Target, trafficking protein particle complex subunit from Tubulinosematidae: MIIQFFVVNKSGGLIYKYERSSNTPINKLLVLSSTIYSLCTMYDNLFPSQNSLDIKQAIRLNNKVITFYKSPSGVSFVFVATEPCYNIIKVVYQMYSNFVAKDPFYEVDMPIKNDLFNPEPFFNELL
Starting nanobody, with residues numbered sequentially along the chain: QVQLVETGGGLVQAGGSLRLSCAASGRDFILYPIAWFRQAPGTEREFVALILLEDKPRYADSVKGRFVISRDNDKNMAYLQMNSLKSEDTAIYYCGAIYPGSRGPYRDAKSYDYWGQGTQVTVSS

A model of the two together, with the target as the first chain:
């Protein structure tokens, strides 16, 4: 079950957010996402993925798993869930690549506004 | 845009098995929710199975435990393994896909933007 999902730009800025059941105030969410991003960055420095989707990166914290991927352009995709999210990261990165990164009107590192970037249906097991 | 072609239909005796294939052409197959529907003469298309993620299949109650949907995103393929077939499974089976980013409902045939031509499955007594 996916609890939270973040997309973080190369400077650590939050450019997309999802929460399953809560509506965390934005200030607290920015602190949380920045903290998790720093943790993922430290993990990648110790165990480099080389930006490969085939290298599985996850950090287990109590009953939660943080699964993440850093693209070659420095954009990080981060899931907080009860189990690892290796397959969903592939889908989300492809969606970002097609609808955000290739959008000629998208300003790099800005919040994602394209409605076709809609990964949330893939998070719902009740379809 | 995606184009879908179903294969693998045919005549099979009750209790038998059959595997349907759905070949997709076009870009970004991994982004498309894929489903199988079926239609018997004089009825509407009935939901059979749905797969968005490789490890998260969904089924209609009438086929649960007998049918297995899967997808191979590297080969642009989806499959429906049909086991323990019954005469009531006789229908034309369609592979359907929804345009990426859609919110559903994914069990409703009206939500599907792309269809194959269908493949006939006939289960004899």
């Amino acid at each position: 079950m996916i609890i939270q999902f973040f997309v973080v730009n190369k400077s650590g800025g939050l450019i997309y957010k999802y929460e399953r059941s809560s509506n965390t105030p934005i200030n607290k969410l920015l602190v949380l996402s920045s903290t998790i991003y720093s943790l993922c960055t430290m993990y990648d420095n110790l165990f480099p993925s080389q930006n490969s989707l085939d290298i599985k990166q996850a950090i287990r914290l109590n009953n939660k798993v943080i699964t993440f991927y850093k693209s070659p352009s420095g954009v990080s995709f981060v899931f907080v869930a009860t189990e690892p999210c290796y397959n969903i990261i592939k889908v989300v990165y492809q969606m970002y690549s097609n609808f955000v990164a290739k959008d000629p009107f998208y300003e790099v590192d800005m919040p994602i506004k394209n409605d076709l970037f809609n990964p949330e249906p893939f998070f719902n097991e009740l379809l | 845009q995606v184009q879908l072609v179903e294969t693998g239909g045919g005549l099979v005796q009750a209790g038998g098995s059959l595997r349907l294939s759905c070949a997709a052409s076009g870009r970004d197959f991994i982004l498309y929710p894929i489903a199988w529907f079926r239609q018997a003469p004089g009825t509407e298309r009935e939901f059979v199975a749905l797969i968005l993620l490789e490890d998260k299949p969904r089924y209609a109650d009438s086929v649960k435990g007998r049918f297995v949907i899967s997808r191979d995103n590297d080969k642009n393929m989806a499959y429906l393994q049909m086991n323990s077939l019954k005469s009531e499974d006789t229908a034309i089976y369609y592979c359907g896909a929804i345009y990426p980013g859609s919110r559903g409902p994914y069990r409703d045939a009206k939500s599907y933007d792309y269809w194959g031509q269908g493949t006939q499955v006939t289960v004899s007594s």

Nothing here was measured in a laboratory: the structures and the effects of all mutations are computed predictions.

The first design carried p.Leu52Ile, a swap between two aliphatic side chains in CDR2. Its predicted effect was negative, so the parent sequence stayed as it was. Leu52 had packed on the target's Pro121, Phe122 and Leu127; Ile52 kept Phe122 and added Glu125, but lost the other two. The neighbors changed as well. Lys56 gave up its salt bridge with the target's Glu125, and Arg58 lost its hydrogen bond to that residue's backbone. The loss of these polar contacts probably outweighed what the isoleucine gained.

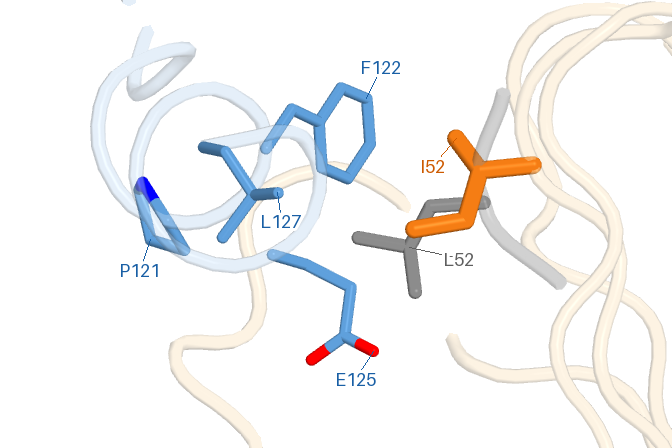
Close-up of p.Leu52Ile, with the old side chain in gray, the new one in orange, and the target's Pro121, Phe122, Glu125 and Leu127 in blue. Dashes in these pictures mark polar contacts in a single prediction; only those that persist from model to model count as bonds in the text.

The next design combined p.Glu54Pro in CDR2 with p.Ile98Val in CDR3. Together they were expected to help, and this design became the new parent sequence. Glu54 had made only slight contact with the target's Asn87, whereas Pro54 packed against it. Nearby, Leu53 also came to pack on Asn87, and Asp55 formed a hydrogen bond with it. Residue 98 had no lasting contact with the target before or after. The closer fit around Asn87 is a likely reason for the gain, but the two mutations were not tested apart.

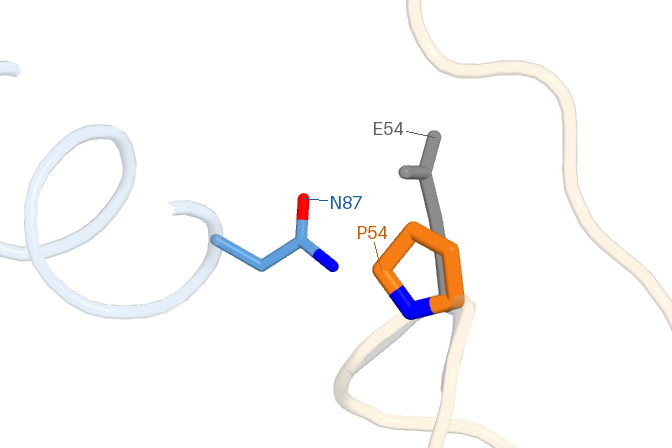
Close-up of p.Glu54Pro beside the target's Asn87.

p.Tyr106Arg replaced a large aromatic residue in CDR3 with a charged one. The predicted effect was negative, and the parent sequence was kept. Tyr106 had packed on the target's Pro121 and Leu127, while Arg106 found no stable partner. Leu52 also lost Pro121, Leu53 lost Phe122, and Pro100 moved from Phe99 to Phe122. A charged side chain is probably a poor replacement for an aromatic ring beside these nonpolar target residues.

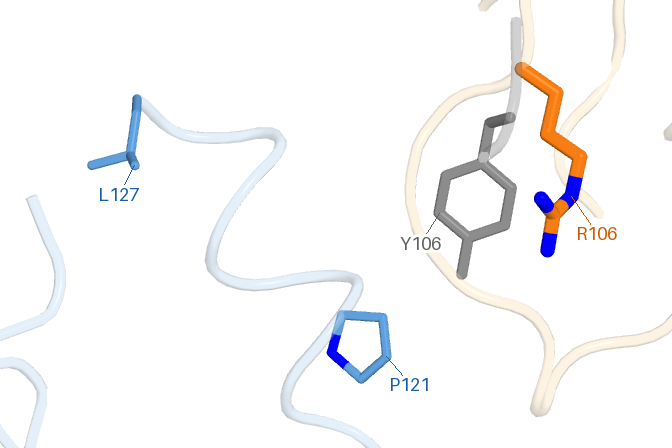
Close-up of p.Tyr106Arg near the target's Pro121 and Leu127.

p.Asp28Thr in CDR1 and p.Arg103Thr in CDR3 came together in the following design. The predicted effect was neutral, and the parent sequence did not change. Asp28 had hydrogen-bonded to the target's Gln94 and Asn98; Thr28 packed against the same two residues instead. Arg103 had formed a salt bridge with the target's Glu120, but Thr103 only grazed Asn118 and Pro121. Two polar contacts were therefore lost at no predicted cost, which suggests that neither was critical, although a gain at one site could have hidden a loss at the other.

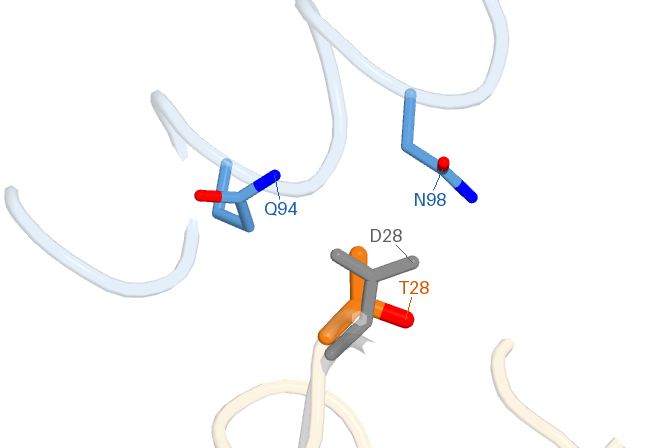
Close-up of p.Asp28Thr next to the target's Gln94 and Asn98.

With p.Lys56His, a positively charged CDR2 residue gave way to a smaller one that is often neutral. This was expected to hurt, and the parent sequence was retained. Lys56 had formed a salt bridge with Glu83, in a loop of the target; His56 packed on the target's Leu126 instead. Leu52 exchanged its contacts with Pro121 and Leu127 for one with Glu125, and Leu50 lost Leu127. The missing charge pair with Glu83 is the simplest explanation.

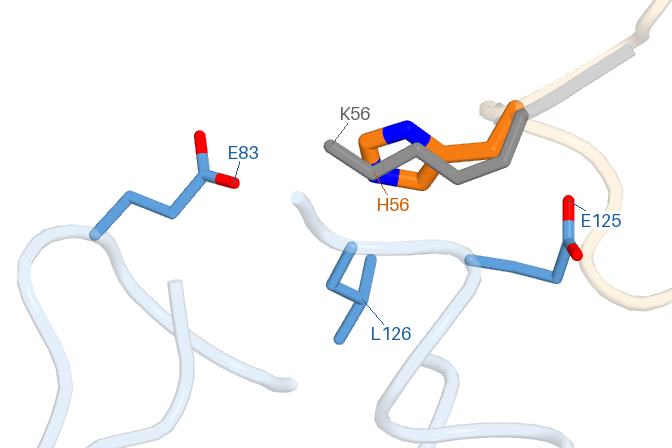
Close-up of p.Lys56His with the target's Glu83, Glu125 and Leu126.

Three mutations entered the next design: p.Arg27Trp in CDR1, and p.Gly101Ala + p.Ser102Phe in CDR3. The predicted effect was negative, leaving the parent sequence in place. Arg27 had sat close to the target's Lys102, which carries the same charge, yet Trp27 settled on nothing. Gly101 had made a hydrogen bond through its backbone to the target's Asn118, and Ala101 kept only light contact there. Phe102 did gain packing on Leu116, and Tyr99 picked up Phe99 and a hydrogen bond to the backbone of Leu116. Meanwhile, Leu50 and Leu52 lost contacts with Leu127. The lost backbone hydrogen bond may have mattered, but no single mutation can be blamed.

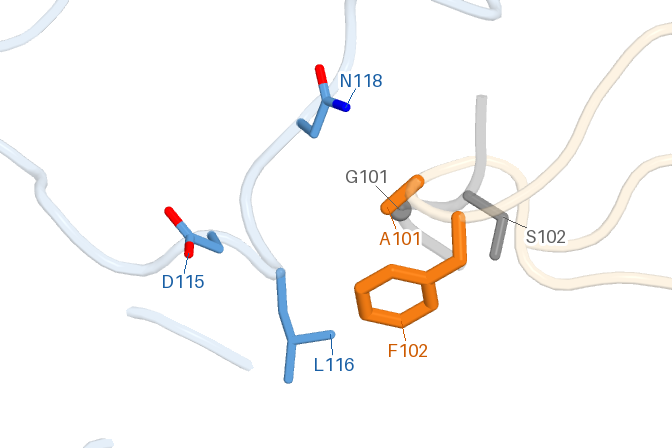
Close-up of p.Gly101Ala and p.Ser102Phe near the target's Asp115, Leu116 and Asn118.

p.Leu31Phe in CDR1 was paired with p.Arg58Phe in CDR2. The predicted effect was strongly negative, so the parent sequence stood. Leu31 had packed on the target's Val91, Gln94, Met95 and Phe99. Arg58 had packed on Leu127 and hydrogen-bonded to the backbone of Glu125. For the new pair, the model could not place the binder reliably, so there are no dependable contacts to compare. Phenylalanine is bulkier than leucine and lacks arginine's charge; either difference could be responsible.

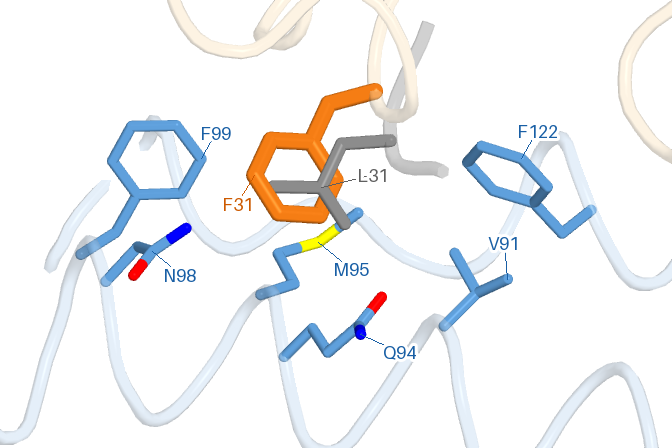
Close-up of p.Leu31Phe around the target's Val91, Gln94, Met95, Asn98, Phe99 and Phe122.

In CDR3, p.Pro100Val exchanged a rigid ring for a small branched side chain. The mutation was expected to help, and the design became the new parent sequence. Pro100 had packed on the target's Phe99; Val100 packed on Phe122, and the whole binder shifted its position. Leu52 moved from Pro121 and Leu127 to Leu126, Lys56 gained packing on Leu127, and Arg58 made a hydrogen bond to the backbone of Leu126. Because so much moved at once, the benefit probably reflects the new overall fit as well as the valine's own contact.

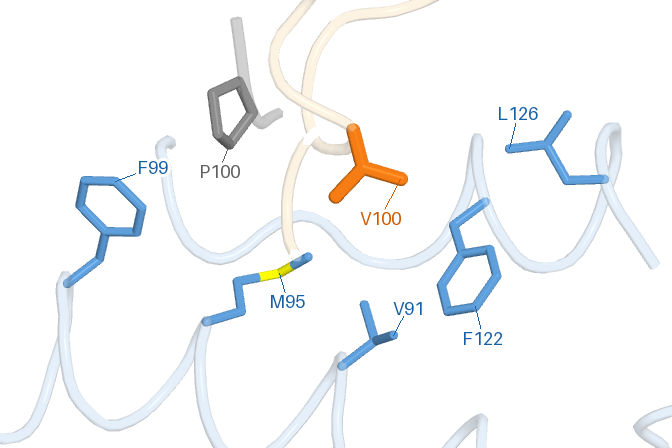
Close-up of p.Pro100Val with the target's Val91, Met95, Phe99, Phe122 and Leu126.

p.Val100Ile then made the same side chain slightly larger. Its predicted effect was negative, and the parent sequence kept its valine. Both residues packed on the target's Phe122, and no other contact changed, so the contacts do not account for the result. The extra bulk may simply have fitted less well.

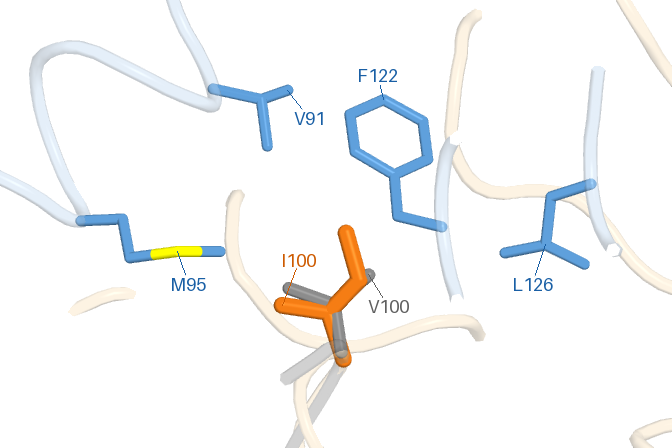
Close-up of p.Val100Ile near the target's Val91, Met95, Phe122 and Leu126.

p.Lys56His + p.Tyr106Arg brought together two mutations already seen singly on an earlier parent sequence. This time the predicted effect was neutral, and the parent sequence was unchanged. Lys56 had held its salt bridge with the target's Glu83 and packed on Leu127, while His56 held nothing. Tyr106 had packed on Pro121, Glu125 and Leu126; Arg106 kept Leu126 and formed a salt bridge with Glu125. That new charge pair may have made up for the one lost at position 56.

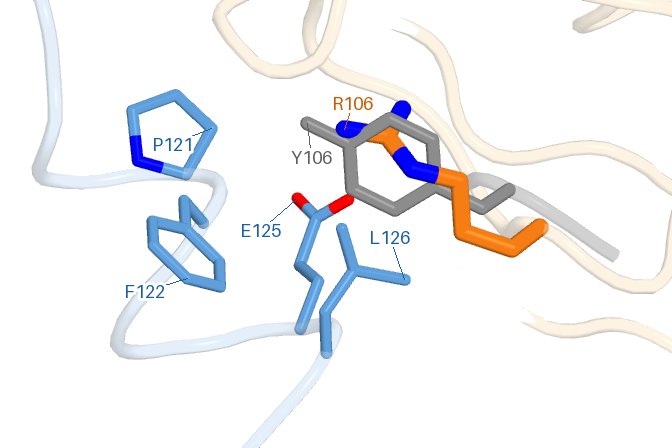
Close-up of p.Tyr106Arg with the target's Pro121, Phe122, Glu125 and Leu126.

p.Pro33Asn changed a CDR1 residue at the edge of the interface. It was expected to hurt badly, and the parent sequence was kept. Pro33 had only brushed the target's Leu126, and Asn33 did not touch the target steadily. Elsewhere, Lys56 lost Leu127 and Tyr106 lost Leu126, while Leu53 gained Leu126 and Tyr99 gained Met95. These mixed changes do not explain so large an effect.

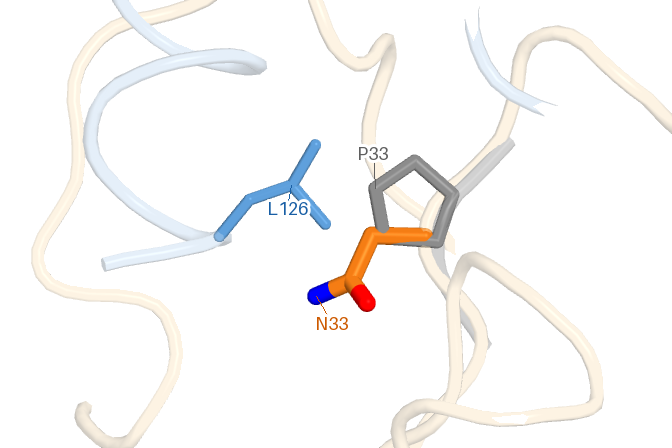
Close-up of p.Pro33Asn near the target's Leu126.

p.Tyr99Thr removed an aromatic ring from CDR3. The predicted effect was strongly negative, and the parent sequence remained. Tyr99 had packed on the target's Phe99 and Leu116 and hydrogen-bonded to the backbone of Leu116. Thr99 made none of these contacts, and Val100 shifted from Phe122 to Phe99. Threonine was probably too small to replace the tyrosine.

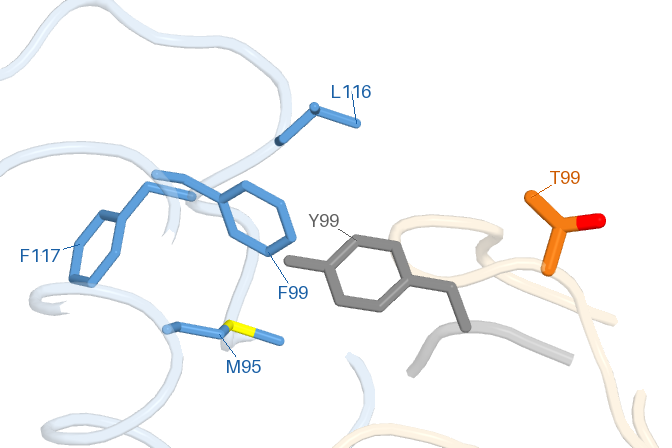
Close-up of p.Tyr99Thr around the target's Met95, Phe99, Leu116 and Phe117.

The next design joined p.Leu52Ile in CDR2 to p.Arg103Pro + p.Pro105Asn in CDR3. The predicted effect was positive, and this became the new parent sequence. Leu52 had packed on the target's Phe122 and Leu126; Ile52 packed on Phe122 and Glu125. Residue 103 grazed Pro121 both before and after, and Asn105 lost a faint contact with Glu125. Arg58 exchanged a hydrogen bond to the backbone of Leu126 for a salt bridge with Glu125, which may have contributed. p.Leu52Ile alone had been predicted to hurt on an earlier parent sequence, so the gain cannot be credited to it, or to either of its companions.

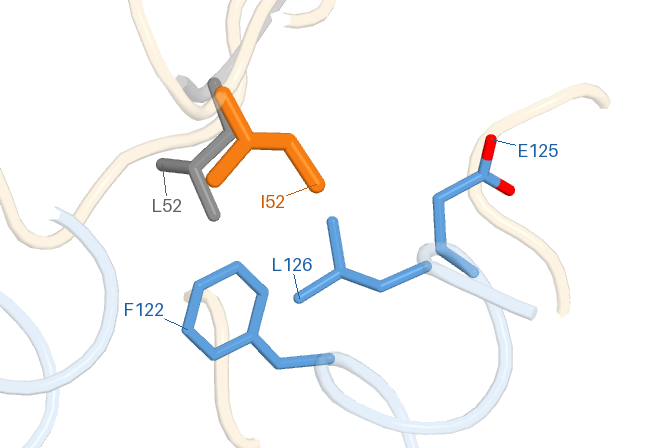
Close-up of p.Leu52Ile with the target's Phe122, Glu125 and Leu126.

p.Tyr106Arg returned, alone, on this new background. It was again expected to hurt, and the parent sequence held. Tyr106 had packed on the target's Pro121, Phe122 and Glu125 and hydrogen-bonded to the backbone of Phe122, whereas Arg106 packed only on Glu125. Tyr99 also lost Leu116, and Gly101 lost its backbone hydrogen bond to Asn118. Arginine again seems a poor stand-in for the aromatic ring.

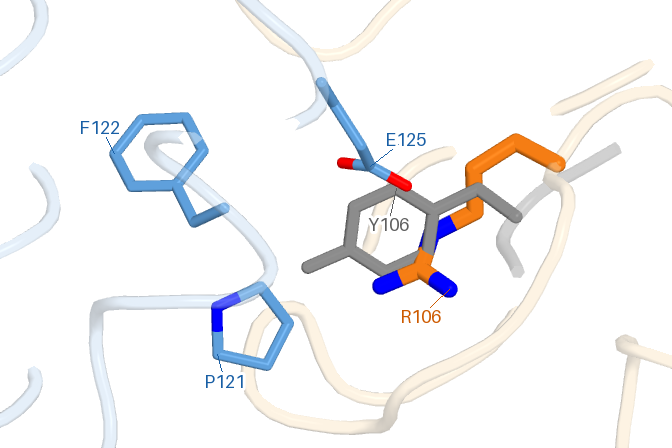
Close-up of p.Tyr106Arg near the target's Pro121, Phe122 and Glu125.

p.Pro33Asn was also tried again on the current background. Its predicted effect was strongly negative once more, and the parent sequence was not replaced. Pro33 had no lasting contact with the target, and the model gave no reliable placement with Asn33. The contacts cannot explain the loss; an indirect effect on the binder's own loop is possible.

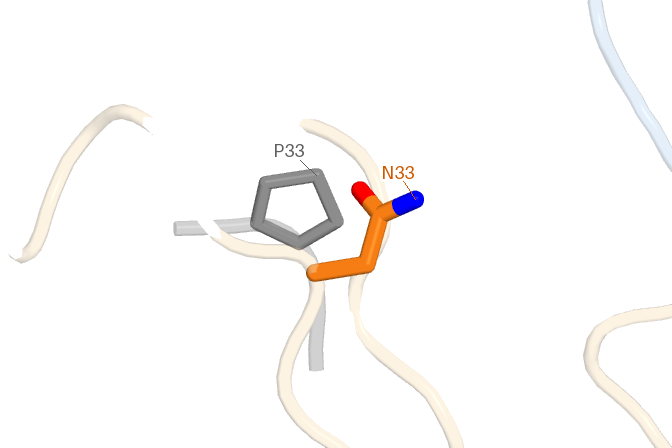
Close-up of p.Pro33Asn, where no target residue lies close enough to be drawn.

The best design overall was therefore the one that introduced p.Leu52Ile + p.Arg103Pro + p.Pro105Asn, on top of p.Glu54Pro, p.Ile98Val and p.Pro100Val. Its predicted improvement over the starting nanobody was large.

Final nanobody: QVQLVETGGGLVQAGGSLRLSCAASGRDFILYPIAWFRQAPGTEREFVALIILPDKPRYADSVKGRFVISRDNDKNMAYLQMNSLKSEDTAIYYCGAVYVGSPGNYRDAKSYDYWGQGTQVTVSS

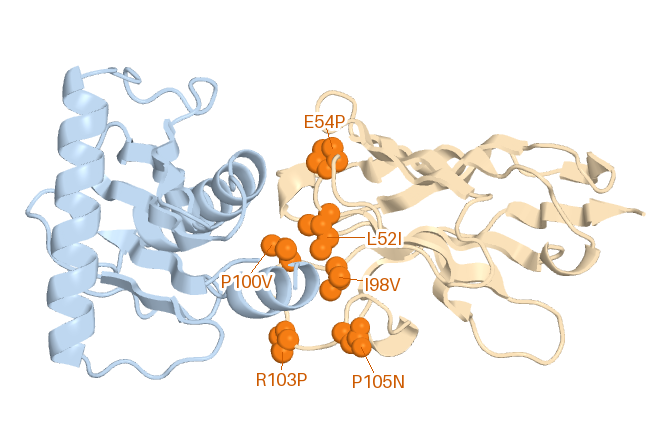
The whole final complex, with the target in pale blue, the binder in pale orange, and the side chains that differ from the start as orange spheres.

The predictions favor a binder that covers the target's nonpolar helical surface and pairs with the acidic residues around it. In CDR3, position 99 needs a tyrosine-like side chain to reach Phe99 and Leu116, and position 106 favors tyrosine against Pro121 and Phe122. Arginine at 106 was predicted to hurt twice alone, and was neutral only alongside p.Lys56His. Position 100 favors valine over both proline and isoleucine. In CDR2, positive charge suits position 56, facing Glu83, and probably position 58, facing Glu125. Proline at 54 appears to suit Asn87, though it was tested only with p.Ile98Val. Position 52 accepts leucine or isoleucine, depending on the background. In CDR1, Leu31 packs well on Val91, Gln94 and Met95, and Pro33 is best left alone despite its lack of contact. The main things to avoid are small or charged replacements for the two tyrosines, and probably phenylalanine at 31 and 58, which were tested only together.